Shaping a helical minibinder against a minor tail protein

How can a small helical protein hold on to a surface made largely of β-strands? This site on the minor tail protein mixes greasy side chains, which favor burial, with arginines and polar groups, which need partners if they lose their water. A binder has to accommodate both.

Target sequence: MEIKYPLDENEEQYYAATHKKAVQGIDLDTLETDVNNLKGNINKNNQDIQELFNFSKTVVGDTGWVDFQVLPGIKKNTKGGKSGFKTGIREIRIGHVRMKSIRFNVENVPHNVQIAQMPVGFVTVNHSFYATTDGNSAPVRVSIDKSGGISIYLAGSDKDKPQSEIWIYQQYTWIE

Starting binder, 63 residues: SPDITEEELKLLLIAISIMADEGDQSVLNVLSQVEELAGDDENMRAATRREAREIRRRLAARQ

In silico complex, binder last:
Amino acid sequence: MEIKYPLDENEEQYYAATHKKAVQGIDLDTLETDVNNLKGNINKNNQDIQELFNFSKTVVGDTGWVDFQVLPGIKKNTKGGKSGFKTGIREIRIGHVRMKSIRFNVENVPHNVQIAQMPVGFVTVNHSFYATTDGNSAPVRVSIDKSGGISIYLAGSDKDKPQSEIWIYQQYTWIE
Amino acid sequence: SPDITEEELKLLLIAISIMADEGDQSVLNVLSQVEELAGDDENMRAATRREAREIRRRLAARQ
């Protein structure tokens, strides 16, 4: 294809004005309509994307697993390879419903004292459940007070064991 | 809230199912509460019970 340029009286190149109906081989009216329809579709898609994004932000939240502090002397277990989990808390929000989880993997746990304090508002009702041990002790009772205080209660003669023999490995999930 | 929508209940069940697939046994203690969130809608309650049964089965299979 050879392109020829119109020149003015000074032999300088210019682009001649033309009407879109004078252009052959390209249907410029249909092209213009298609471009305008595509712009409209893009705007609608952008609006739909924003609506879905805003909906997801109002409906679903997830803190992921967040560490929490325990009483000095309590050992958070980081060993155990692939089969273990780390001590932590998590909240998943679905609309007005909150699914909350706590994981304990701790050693050197004392009987009948507060061992941890949950963040303000994480716990709103009292909870009590049994936690798994290493098998040398009976399951222990975990008490979570509605103010977020956590205490551990050993069973029977396990109360006479050295604190160093007490290991707790338990997950607990609830809905608020 | 007793006013969970059907869409929100489905999302909650999906979140529980994902946790169950990761091996989190503690979701078992919320499944009956989730069934109650379906409220008075018998079709929604029945669908939720079916999903909860599937979740329990998958967790039992991991034992």

All structures here are computed, and every effect on binding is inferred from those models rather than measured. Each mutant is built on, and compared with, the working design, meaning the best binder so far.

1. What does Q33I+T48V do to the starting binder? The pair is predicted to strengthen binding and becomes the working design. In helix 2, Q33 rests against the target's I175 and hydrogen-bonds to its backbone, whereas isoleucine offers only nonpolar contact. Position 48, in helix 3, stays off the interface. The binder's A15 and M19 also gain contacts, while D24 loses its salt bridge to target R103. This mutant cannot divide the credit between its substitutions.

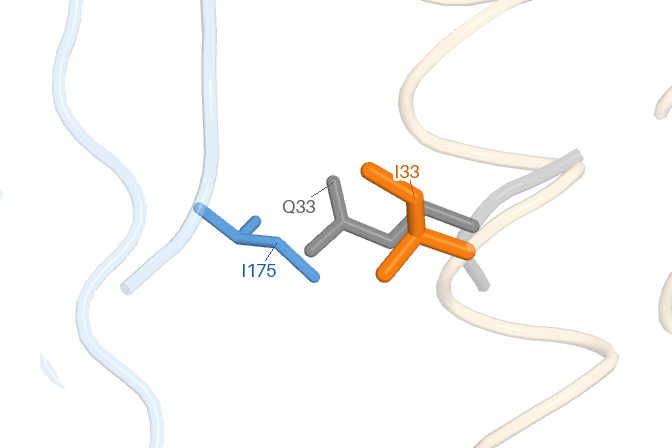
Q33I beside target I175, with the old side chain in gray, the new one in orange and target residues in blue. Only one of the repeated predictions is pictured each time, with dashes for its possible hydrogen bonds; the discussion ignores those that don't recur across predictions.

2. How does E8Y+L12M fare in helix 1? Predicted binding weakens sharply. Beforehand, E8 touches the target's I94, and L12 sits among target I94, V97 and M99. Afterward the binder has no reliable placement, so there are no new contacts to read, and either substitution could be responsible.

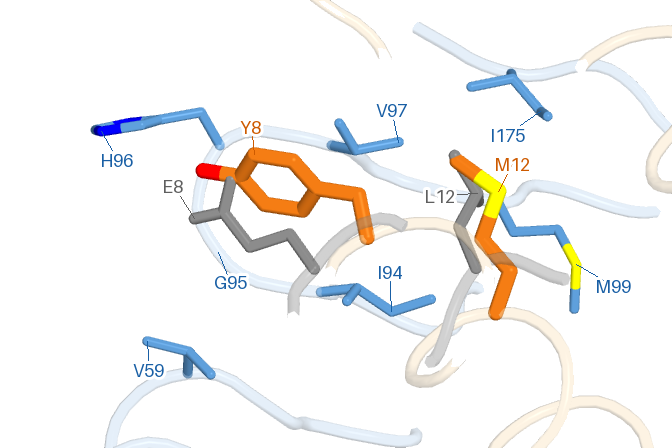
E8Y+L12M with target residues including I94, V97 and M99.

3. What about L12M alone? It too is predicted to weaken binding greatly, again leaving the binder's position uncertain. Methionine is nonpolar, but longer and more flexible than leucine, and may fit poorly against target I94, V97 and M99. This substitution could account for the preceding loss without any help from E8Y.

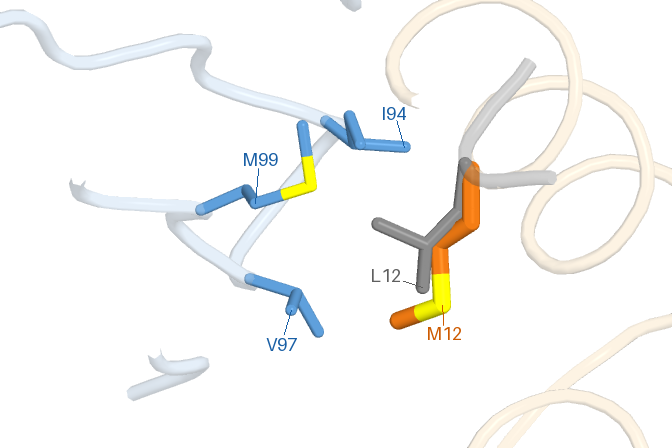
L12M with target I94, V97 and M99.

4. Does D3S, in the binder's opening loop, matter? Yes, it is predicted to strengthen binding, and it joins the working design. It removes a negative charge, but neither aspartate nor serine touches the target consistently in this comparison, so the contacts leave the gain unexplained.

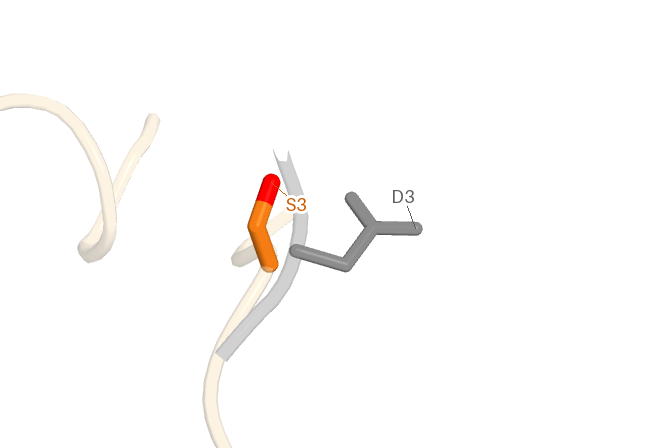
D3S, with no target residue near enough to draw.

5. What happens when I33Q restores the original glutamine? Modelled binding weakens, and I33 stays. Glutamine recovers its hydrogen bond to the backbone of target I175, but the binder's L12 loses target V97 and its A15 loses target M99. Since V48 remains, this comparison supports isoleucine in its own right: nonpolar packing at position 33 seems worth more than the hydrogen bond.

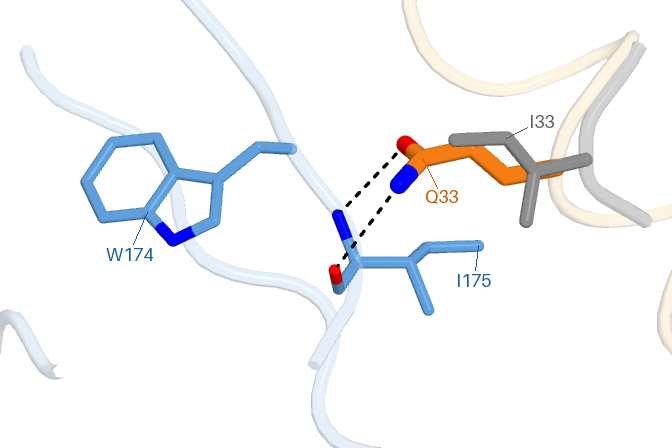
I33Q with target W174 and I175.

6. What comes of I18E in helix 1? Binding is predicted to strengthen, and E18 is carried forward. Isoleucine here has no lasting contact with the target, while glutamate forms a salt bridge with the target's R90. The likely benefit is that an unused greasy side chain gives way to a charge with a partner in reach.

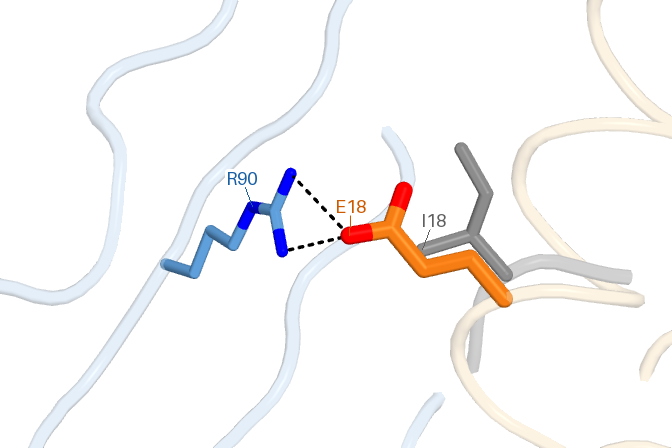
I18E with target R90.

7. How does helix 2 respond to V30P? Predicted binding becomes much weaker. Valine lies against target T173, W174 and I175; proline keeps T173 and I175 and reaches M99, but loses W174. Contacts along helix 1 shift too. Proline lacks the backbone NH that helical hydrogen bonding uses, so a distorted helix may add to the cost.

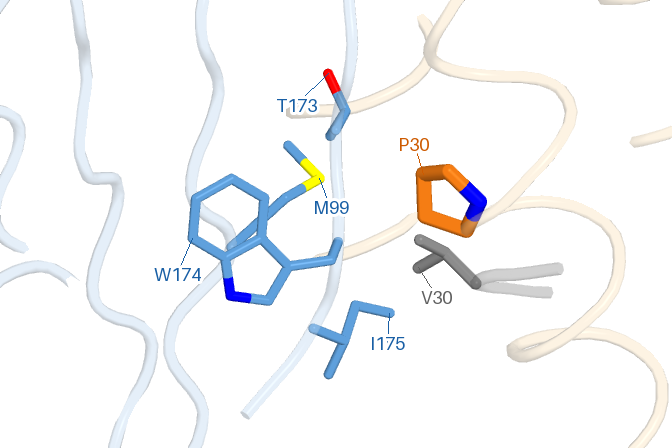
V30P with target M99, T173, W174 and I175.

8. What follows from shortening a side chain with L12A? A large weakening of binding is predicted. Leucine covers target I94 and V97 in the working design, but alanine only grazes I94, and the binder's A15 also loses target I92. A methyl group is probably too small to fill this nonpolar space.

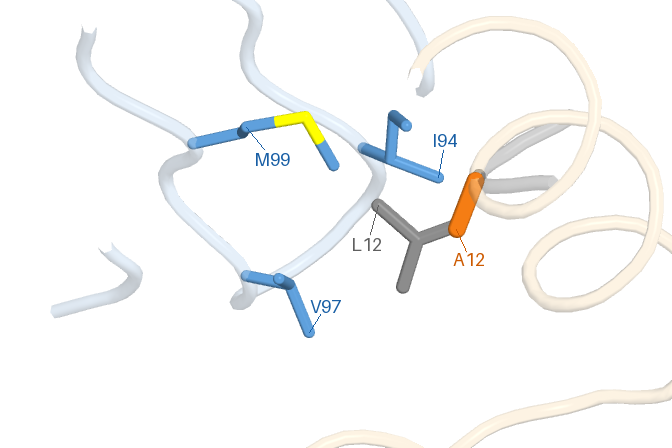
L12A with target I94, V97 and M99.

9. Where does L12V+D24A lead? This pair is expected to weaken binding severely. Valine retains target I94 but not V97. In the loop between helices 1 and 2, D24 hydrogen-bonds to target Q171 and T173 and touches Y172, while alanine merely rests on Q171. Nonpolar packing and hydrogen bonds disappear together, so their separate costs are unknown.

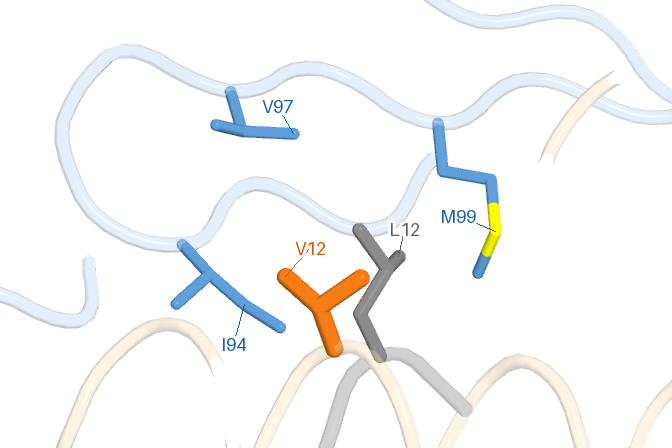
The L12V substitution with target I94, V97 and M99.

10. What is the effect of A15V in helix 1? It is predicted to weaken binding greatly. Alanine nestles against target I92 and M99, whereas valine keeps only I92. The salt bridge from binder E18 to target R90 goes, as does the contact of binder M19 with target W65. The branched side chain probably props the helix away from its close fit.

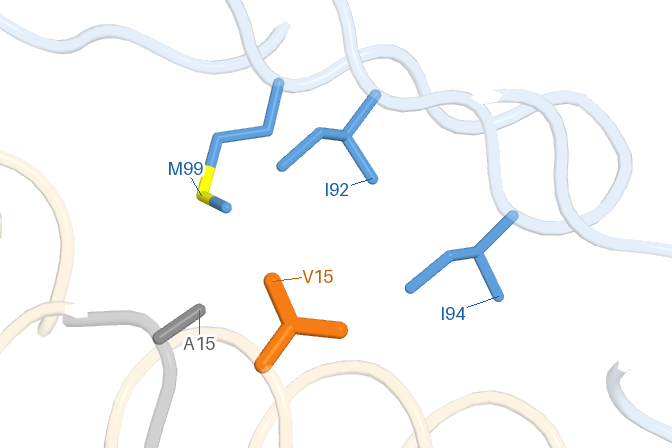
A15V with target I92, I94 and M99.

11. What does an aromatic ring do in L11Y? Predicted binding is essentially unchanged, so the working design keeps leucine. L11 touches target I94, and tyrosine extends that contact to target F55, T58 and V59. There appears to be room for a ring on this side of helix 1, though the broader contact brings no clear gain.

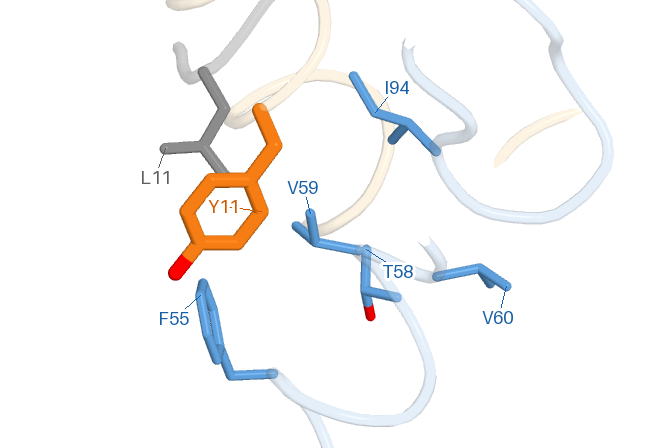
L11Y with target F55, T58, V59, V60 and I94.

12. And an aromatic ring in E8F? Here the prediction is for far weaker binding. Glutamate lies against target T58 and I94, but with phenylalanine the binder finds no dependable docking position. The ring may be too bulky, or the acid group may matter; the model cannot say which.

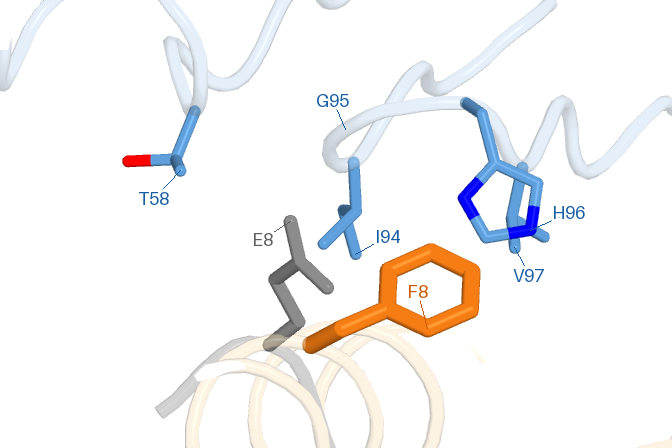
E8F laid onto the earlier design's pose, with target residues including T58 and I94.

13. What does reversing a charge with E22R do? Binding is predicted to weaken dramatically. E22, late in helix 1, touches target Q171, while arginine finds no stable partner. The binder's L12, A15 and M19 lose contacts as well. Repulsion from the target's nearby R103 is a plausible cause.

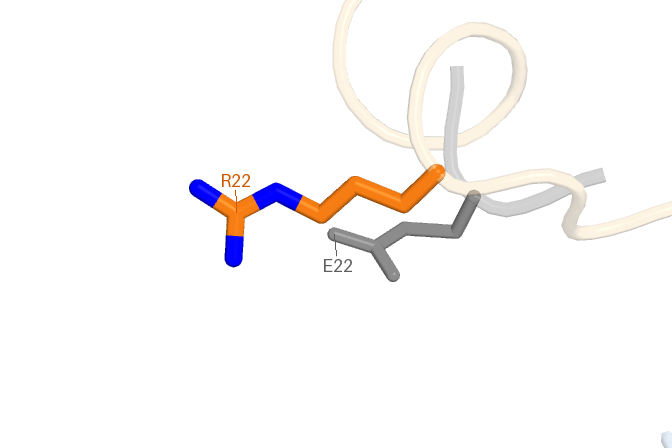
E22R with the old binder laid onto the new pose and no target residue near enough to draw.

14. How does the combination E8R+L12M perform? Modelled binding is far weaker. The original residues cover target T58, I94 and V97, whereas the mutant cannot be placed with confidence. Because L12M causes a large loss by itself, this says little about arginine at position 8.

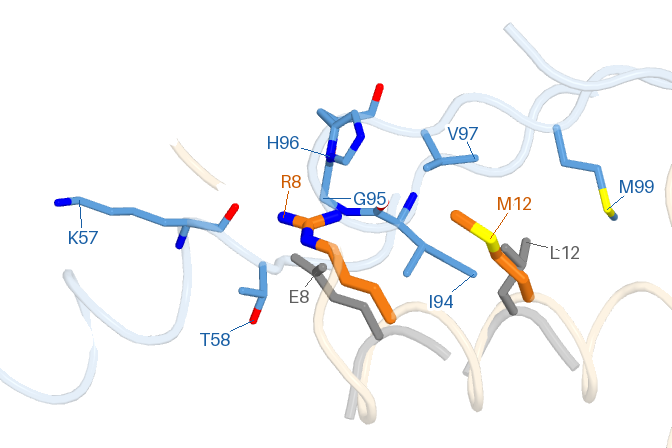
E8R+L12M laid onto the earlier design's pose, with target residues including T58, I94 and V97.

15. What if position 8 becomes aliphatic, as in E8L? Predicted binding again weakens steeply, and no trustworthy arrangement replaces glutamate's contacts with target T58 and I94. Leucine is smaller than phenylalanine, so ring bulk cannot explain both results. Being beside an isoleucine does not necessarily make a position suited to a greasy residue.

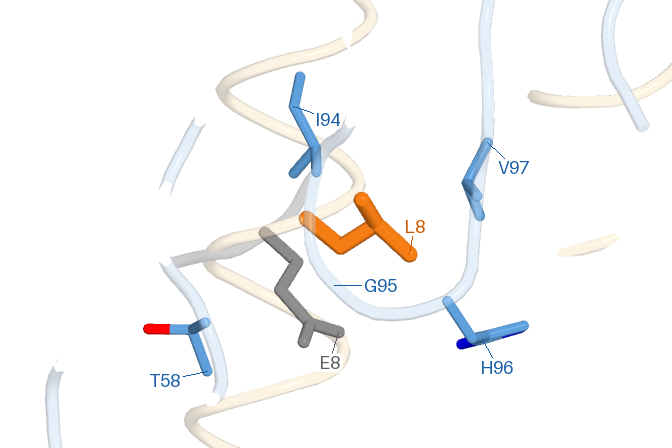
E8L laid onto the earlier design's pose, with target residues including T58 and I94.

16. How does I33Q behave now that E18 is present? It is once more predicted to weaken binding. Glutamine regains the hydrogen bond to the backbone of target I175, but binder L12 and A15 lose the same partners as before, and the E18 salt bridge to target R90 disappears. Position 33 seems to influence how helix 1 sits.

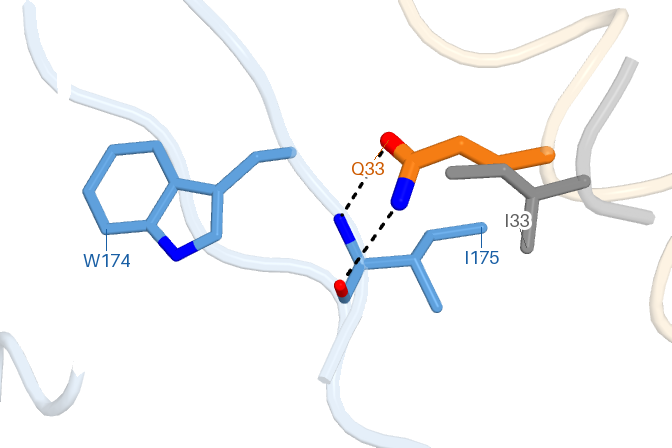
I33Q in the E18 background, with target W174 and I175.

17. What about the shorter acid in E22D? Predicted binding stays about level, and E22 is retained. Aspartate exchanges the contact with target Q171 for a salt bridge to target R103. Taken with E22R, this suggests that charge matters more than length here.

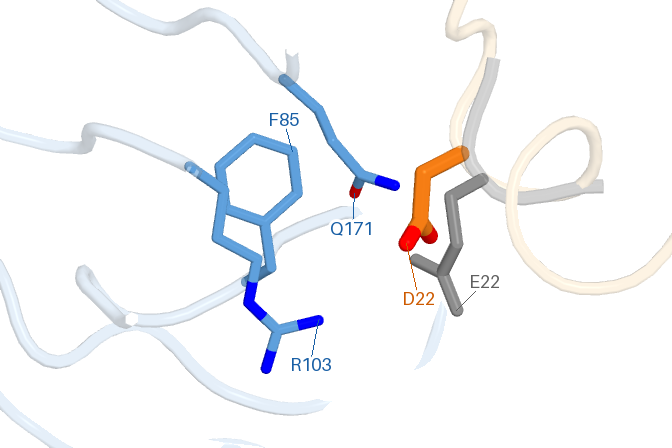
E22D with target F85, R103 and Q171.

18. How does E8K affect the interface? A major weakening of binding is predicted. Lysine keeps contact with target I94 and reaches G95, but loses T58. Every replacement tried at position 8 removes the negative charge, which may be the common cause, although glutamate shows no salt bridge to confirm that.

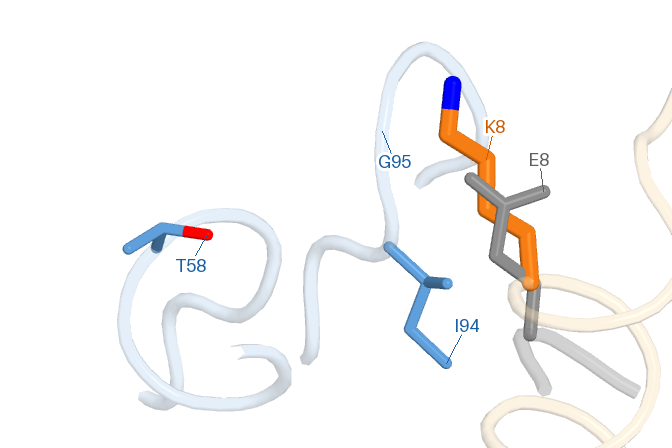
E8K with target T58, I94 and G95.

19. What does the isomer swap I16L do in helix 1? It is predicted to weaken binding greatly. Isoleucine only brushes target M99, while leucine presses against it. Meanwhile, binder L12 moves from target V97 to M99, binder A15 loses M99, and binder M19 loses target W65. The added contact seems to come at the expense of the whole helix's fit.

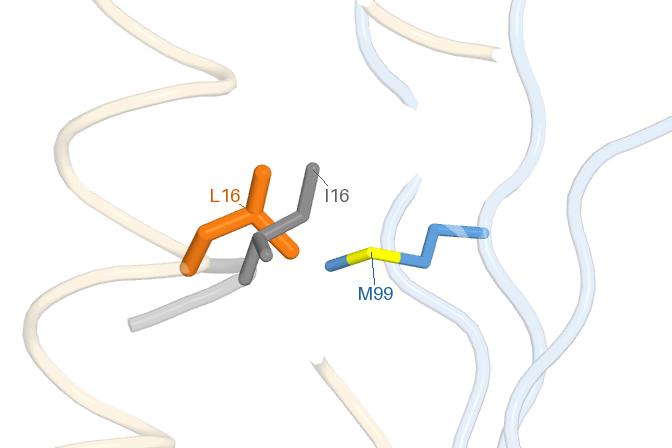
I16L with target M99.

The best design overall carries D3S+I18E+Q33I+T48V. Its interface is modelled with confidence, and it is predicted to bind far more strongly than the starting binder.

Final sequence: SPSITEEELKLLLIAISEMADEGDQSVLNVLSIVEELAGDDENMRAAVRREAREIRRRLAARQ

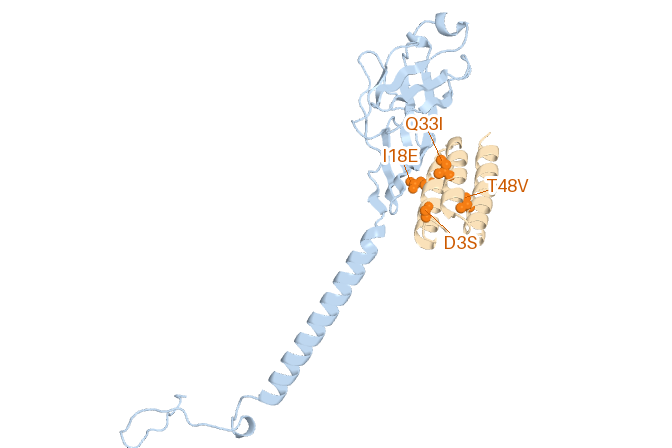
The final complex, with the target in pale blue, the binder in pale orange and side chains that differ from the start as orange spheres.

What, then, does this target want from a binder? The predictions favor closely matched nonpolar side chains over its I92, I94, V97 and M99. That means leucine at binder position 12, a small alanine at 15, and isoleucine rather than leucine at 16. Position 11 accepts leucine or tyrosine, and M19 spans target W65, R90 and M99. On helix 2, they favor V30 against target T173 through I175, and isoleucine over glutamine at 33.

Around this core, the models favor acids: E18 paired with target R90, glutamate or aspartate at 22 near target Q171 and R103, and E8 beside target T58 and I94. Binder D24 and S26 hydrogen-bond to the target strand bearing T173, though neither is changed alone. Serine is preferred to aspartate at 3; its backbone bonds to target H96 in the final model, which need not explain that preference.

The predictions argue against a positive charge at 8 or 22, a greasy residue at 8, resizing the side chains at 12 or 15, and proline at 30. An added contact or hydrogen bond is no assurance of stronger predicted binding, especially when it disturbs the fit of helix 1.